The target was an SRPBCC family protein from bacteria.

Target sequence: MSRTVTLAIELEAAEDAIFDLLRDPRNIPRWAPNFADAVDPEPGASKYLAVKAGQAFALRVVVEPKVRSVDYLREIAPGREGGAFLRVLPRPGGGSVVVMTIPTPPGGDPESARRVLRDELDRLATL

Starting minibinder sequence: FFPMPLNKEQKKANRRFIRKHIRRTLKALRKNRKDKTMSKKAKRAERRHLERVLRLLRRALALSQ

In silico complex, binder last:
Amino acid sequence: MSRTVTLAIELEAAEDAIFDLLRDPRNIPRWAPNFADAVDPEPGASKYLAVKAGQAFALRVVVEPKVRSVDYLREIAPGREGGAFLRVLPRPGGGSVVVMTIPTPPGGDPESARRVLRDELDRLATL
Amino acid sequence: FFPMPLNKEQKKANRRFIRKHIRRTLKALRKNRKDKTMSKKAKRAERRHLERVLRLLRRALALSQ
Repeated sequence: MSRTVTLAIELEAAEDAIFDLLRDPRNIPRWAPNFADAVDPEPGASKYLAVKAGQAFALRVVVEPKVRSVDYLREIAPGREGGAFLRVLPRPGGGSVVVMTIPTPPGGDPESARRVLRDELDRLATL
Repeated sequence: FFPMPLNKEQKKANRRFIRKHIRRTLKALRKNRKDKTMSKKAKRAERRHLERVLRLLRRALALSQ
């Protein structure tokens, strides 16, 4: 059984516009409210602090501008990181394609993860 | 992104994380109050940021049962 889900969406927005939005994790609540209510720079650190309901966690953002990739990483087990992996690609004829991969949580339902991912990408498309 | 339910051990770790960061934020606020090297504008911006972080963490702690 696959432990990841990957979806893509086509957007009219230019590659750099969507990449600039994604590389700033403070925008995450605008398109992925199920992940975080707020994301703010962690005081005195290079990571971000994300809060969702009664949970808080450090979020590390890895940005590769040359290929327009953005990784949102959090600790999923002691000494191990995981998260969401995004890539912005050119769309022939104009606009962009956004590809996103997320893991299915342990004991989680892949179909539920796919529905959340679809909702997030749909929200991203309407910003 | 996918929300993660927490087991008992993970809930304890979450509360420790929140309390640790509350302490760090309060320390940063004291440091900001005493800082003589930053402009008034820069100090106000940092204070507002730290106060927002503190509110978020306190709300998370209250909900962390």

All structures and binding outcomes described here were computational predictions, and none was measured.

The first step, R59->K, was predicted to be harmless but brought no gain. Neither arginine nor lysine made a lasting contact with the target from this position in the binder's second helix, and the swap preserved the positive charge. The starting design remained the reference, meaning the best design so far, on which each new step was built.

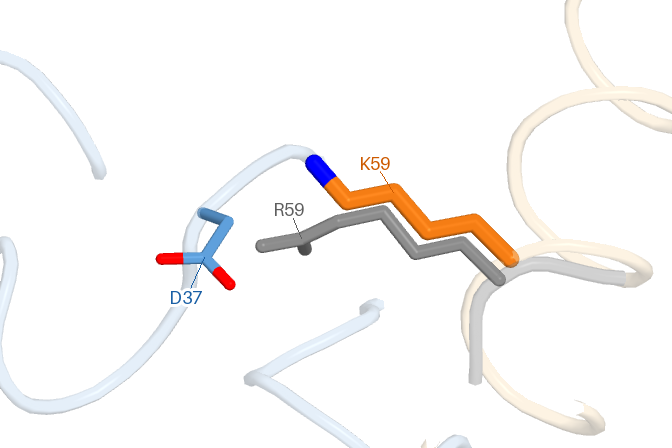
R59->K near target D37, with the old side chain in gray, the new one in orange and the target in blue. Here and below, any dashes link polar atoms that lie close in one sampled model; only those that persist from model to model count as bonds in the text.

Step 2, F1->M + P3->V, came out ahead in the prediction. In the binder's N-terminal loop, methionine took over most of the phenylalanine's largely hydrophobic pocket, lying against target W31, F35, Y72, A84 and M100. It kept the backbone hydrogen bond to target E120 but no longer reached A32. At position 3, proline had only grazed target N34, whereas valine rested against K52, Q55 and F57. That added packing was a plausible source of the gain, although the paired mutations could not be credited separately. Both were carried forward in the new reference.

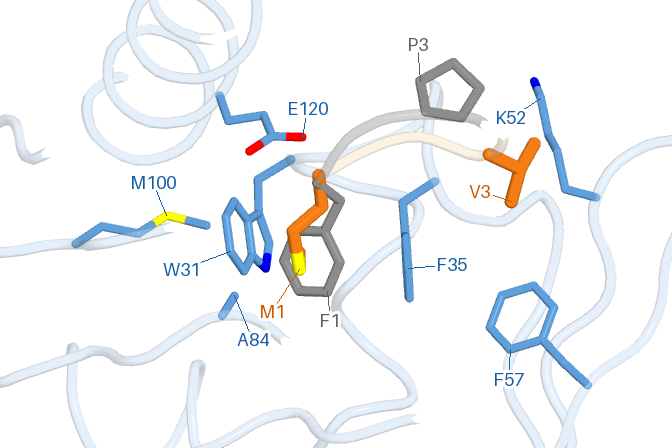
F1->M + P3->V among target W31, F35, K52, F57, A84, M100 and E120.

In step 3, L57->F + S64->G was strongly disfavored by the calculation. On helix 2, phenylalanine kept the leucine's contact with target L49 and also reached A56, while position 64 still only brushed target G54. Elsewhere, binder H21 lost its hydrogen bond to target E42. The larger ring may have shifted the helices, or glycine may have loosened the helix end.

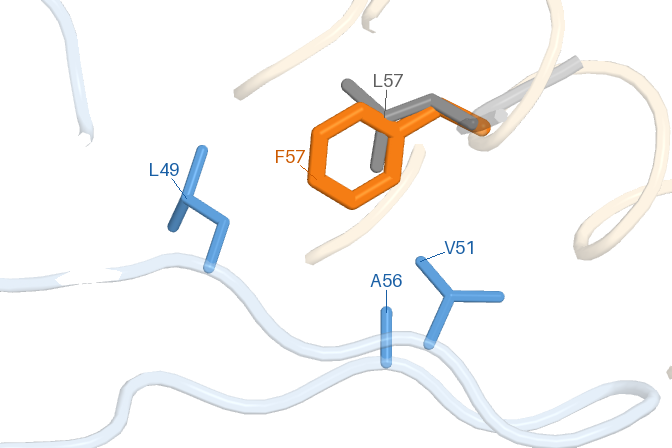
L57->F beside target L49, V51 and A56.

Step 4 tried L57->A + S64->D at the same positions and came out far behind. The binder could no longer be placed reliably on the target, so there were no new contacts to read. Alanine was probably too short to replace leucine against target L49, but the charge introduced near target G54 could also have contributed.

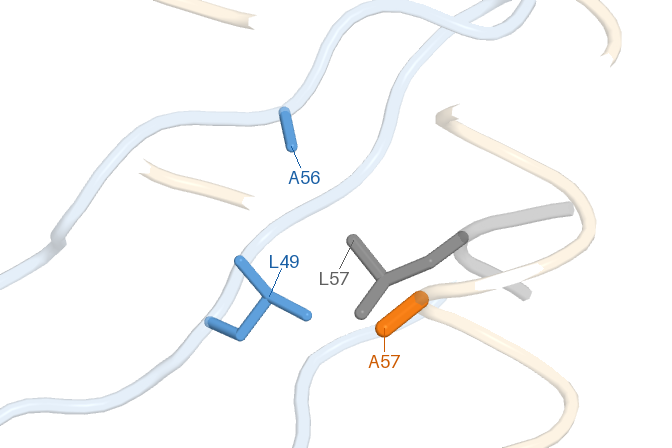
L57->A with target L49 and A56.

H49->Y, in step 5, came out level with the reference and was not kept. Like histidine, tyrosine at this helix 2 position lay against target P41 and hydrogen-bonded to its backbone. It also reached target P43, with no predicted benefit. Either ring seemed to suit this proline-bearing stretch of the target.

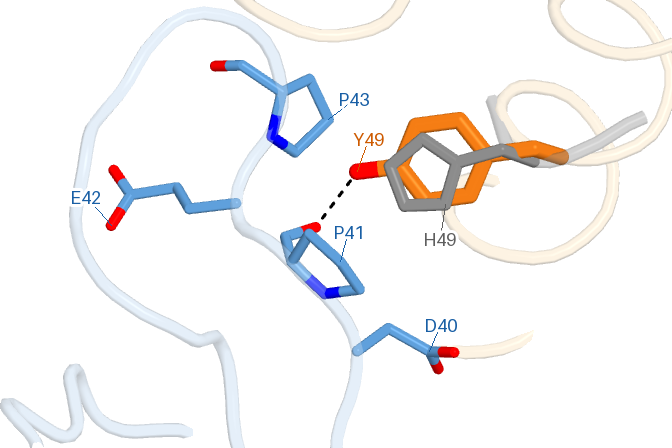
H49->Y alongside target D40, P41, E42 and P43.

Step 6, N14->Y + H49->M, was predicted to be very harmful, and no trustworthy binding arrangement emerged. In the reference, N14 on helix 1 had touched target Q55 and hydrogen-bonded to the backbone of G54 and A56. A small amide fits exposed backbone in a way that a bulky tyrosine would struggle to copy. This offered a likely explanation, though replacing H49 also removed the ring that had met target P41.

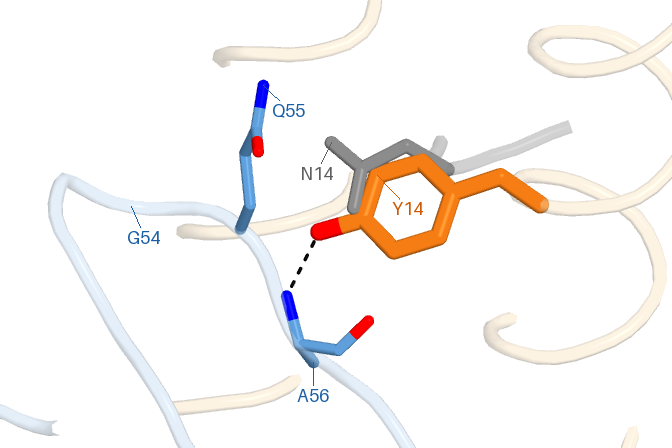
N14->Y next to target G54, Q55 and A56.

The calculation disfavored step 7, F2->R + L6->H. In the binder's N-terminal loop, F2 had nestled against target P105, A113 and V116, and L6 against target Q55. Neither replacement held a consistent contact, and binder M1 also lost its packing with target W31, Y72 and A84. Arginine is a poor match for a nonpolar patch, and the losses at M1 suggested that its neighbors in the loop helped to seat it.

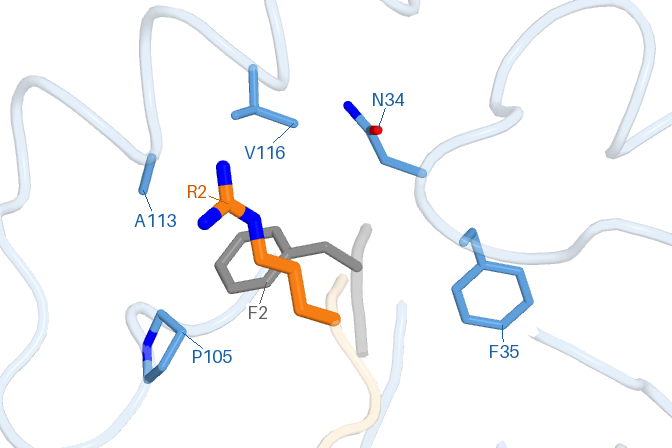
F2->R with target N34, F35, P105, A113 and V116.

With F17->Q + A60->S, step 8 fell far behind in the prediction. The binder's placement became uncertain, leaving only the old contacts as a guide. F17 on helix 1 had covered target L49, A56, F57 and A58, a hydrophobic strand surface, while A60 on helix 2 had sat close against target G54. Both mutations put polar groups where nonpolar ones had packed, and either could have been costly.

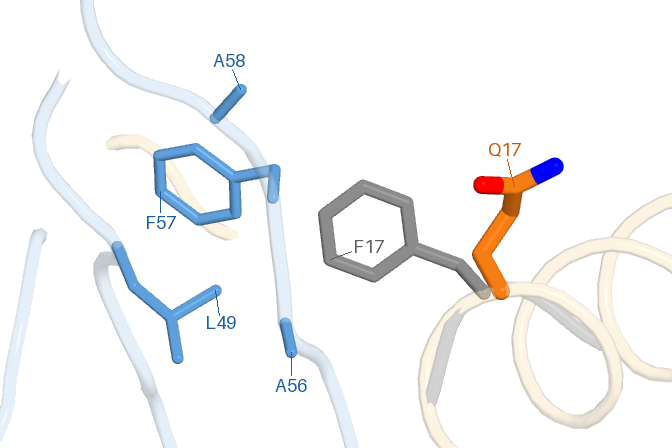
F17->Q, overlaid on the reference's pose, with target L49, A56, F57 and A58.

Step 9 made the single mutation F17->N, which was strongly disfavored. Asparagine formed a hydrogen bond to the backbone of target A56 but gave up the ring's broad packing. Binder I18 also lost contact with target A56, and binder H21 lost its hydrogen bond to target E42. A new contact between binder F2 and target I102 did not compensate. With no second mutation involved, this result pointed to the large ring at position 17 as a support for helix 1 on the target.

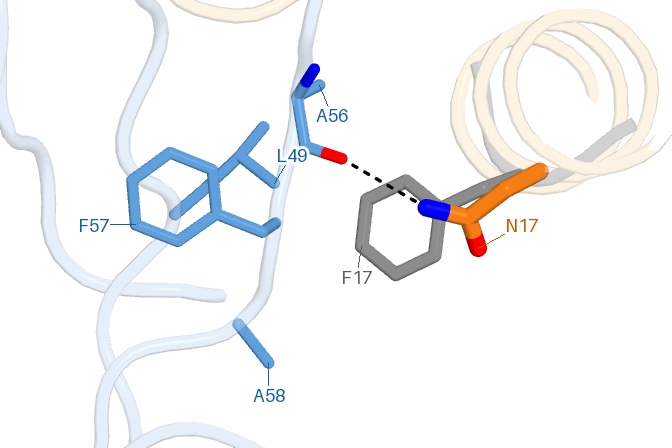
F17->N facing target L49, A56, F57 and A58.

R52->N + L57->N was predicted to be severely harmful in step 10, and the model settled on no dependable complex. Both residues belonged to helix 2, where R52 had formed a salt bridge with target D40 and L57 had leaned on target L49. Asparagine offers neither a positive charge nor a comparable hydrophobic surface. Every replacement of L57 so far had fared badly, but always alongside another mutation, so its importance remained an inference.

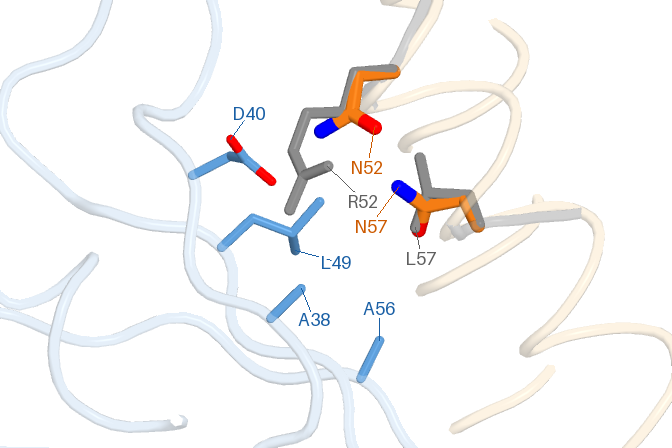
R52->N + L57->N, overlaid on the reference's pose, with target A38, D40, L49 and A56.

In step 11, R52->K was neither favored nor disfavored. Lysine preserved both the packing and the salt bridge with target D40, suggesting that either long, positively charged side chain could serve here. The reference kept its arginine.

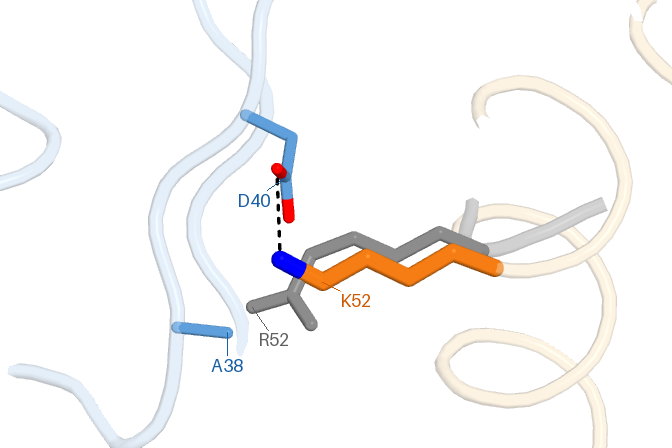
R52->K near target A38 and D40.

Step 12, H21->V, was predicted to be helpful. Valine on helix 1 gave up the histidine's hydrogen bond to target E42 but still rested against that residue, and binder T25, a turn further along, gained contact with target P43. The smaller side chain may have let the helix settle closer to this target loop. A hydrogen bond at a protein surface competes with water, so losing it may have cost little. V21 joined M1 and V3 in the new reference.

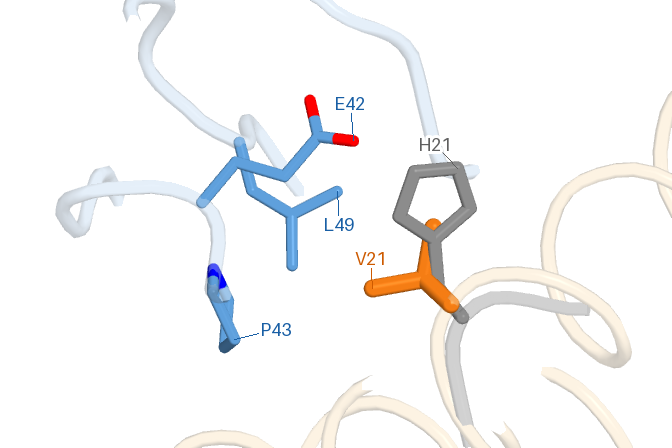
H21->V beside target E42, P43 and L49.

M1->F + H49->F left the prediction about unchanged in step 13, and neither mutation was adopted. The restored phenylalanine at position 1 kept the methionine's contacts and added target I28, A32 and I102. Binder F49 stayed against target D40 and P41 but lost the hydrogen bond to the P41 backbone. The effects may have been small or may have cancelled. The pocket appeared to accept either hydrophobic residue, which hinted, without proving it, that P3->V had mattered more in step 2.

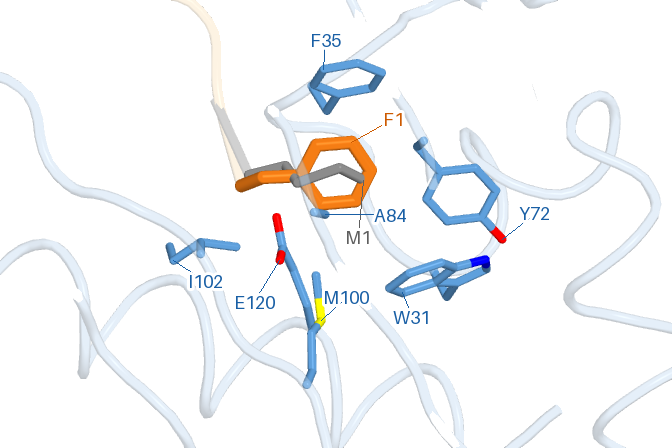
M1->F among target W31, F35, Y72, A84, M100, I102 and E120.

Step 14, V3->D + F17->Q, came out far behind the reference. Aspartate lost the valine's packing with target K52, Q55 and F57, and only skimmed N34 and K52. Glutamine made just glancing contact with target E42 and A56, in place of the ring's coverage of the strands. Binder M4 also came away from target P105. The result fitted the earlier losses at position 17, although a charge at position 3 without a firm partner may have added to the damage.

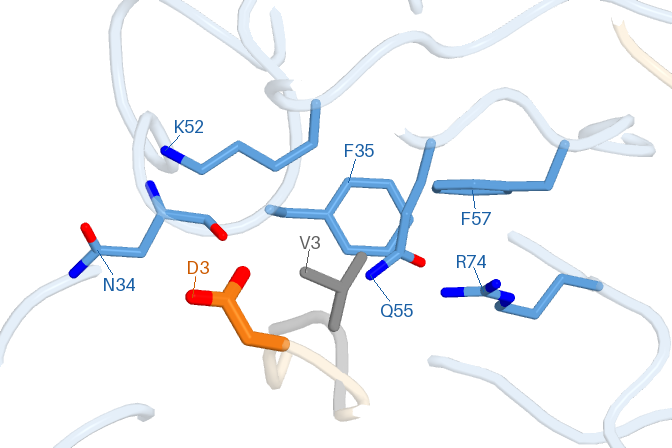
V3->D with target N34, F35, K52, Q55, F57 and R74.

In step 15, H49->F + S64->A was predicted to be harmless, and the reference stood. Binder F49 again lay against target D40 and P41 without the hydrogen bond, while alanine at the end of helix 2 made fuller contact with target G54 than serine had. A second level result with F49 suggested that the hydrogen bond from this position was dispensable.

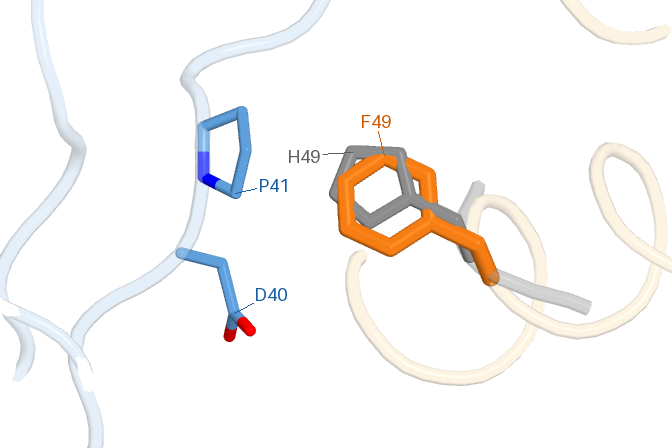
H49->F next to target D40 and P41.

Step 16, V3->N + F17->Y, came out even in the prediction and was not carried forward. Asparagine exchanged the valine's packing for hydrogen bonds to target R74 and the backbone of N34 and F35. Tyrosine preserved the ring's contacts with target L49, A56, F57 and A58, and added packing and a hydrogen bond with E42. Binder F2 also gained contact with target I102. Unlike the pair in step 14, this one retained an aromatic ring and found partners for the polar residue at position 3, which probably explained why it was tolerated.

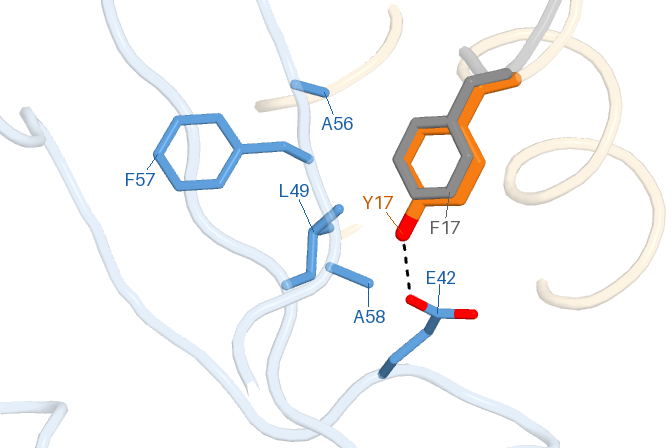
F17->Y facing target E42, L49, A56, F57 and A58.

The best design overall was the reference from step 12, carrying F1->M + P3->V + H21->V. It came out far ahead of the starting design in the prediction, and its interface was modelled with confidence.

Final sequence: MFVMPLNKEQKKANRRFIRKVIRRTLKALRKNRKDKTMSKKAKRAERRHLERVLRLLRRALALSQ

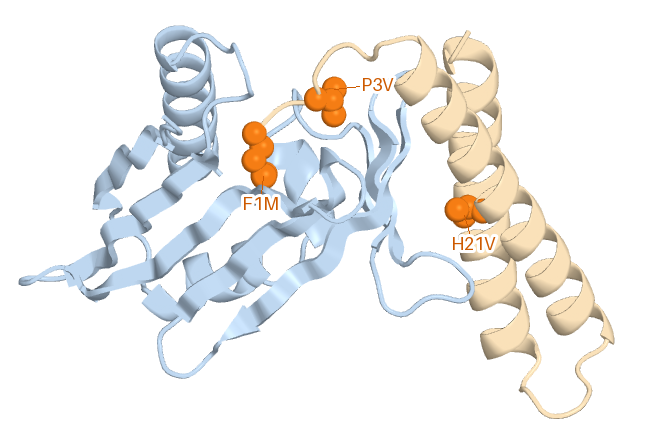
The whole final complex, with the target in pale blue, the binder in pale orange and the side chains from F1->M + P3->V + H21->V as orange spheres.

Taken together, the predictions favored a binder with hydrophobic anchors in its N-terminal loop and on helix 1. Position 1 suited methionine or phenylalanine in the pocket around target W31, F35 and Y72, with F2 covering the nonpolar patch at target P105, A113 and V116. Position 3 accommodated a packing valine or, alongside Y17, a hydrogen-bonding asparagine. The clearest preference was for an aromatic ring at position 17, over target L49 and A56 to A58. At position 21, compact valine was favored over histidine beside target E42.

The favored designs also kept N14 against the target backbone, L6 on target Q55 and L57 on target L49, though the evidence for these came only from paired mutations. They held arginine or lysine at position 52 opposite target D40, and histidine, tyrosine or phenylalanine at position 49 against target P41. The calculations argued most directly against replacing the ring at position 17 with a polar amide. Less directly, they argued against charges at positions 2 and 3, bulk at position 14, and changes of size or polarity at position 57.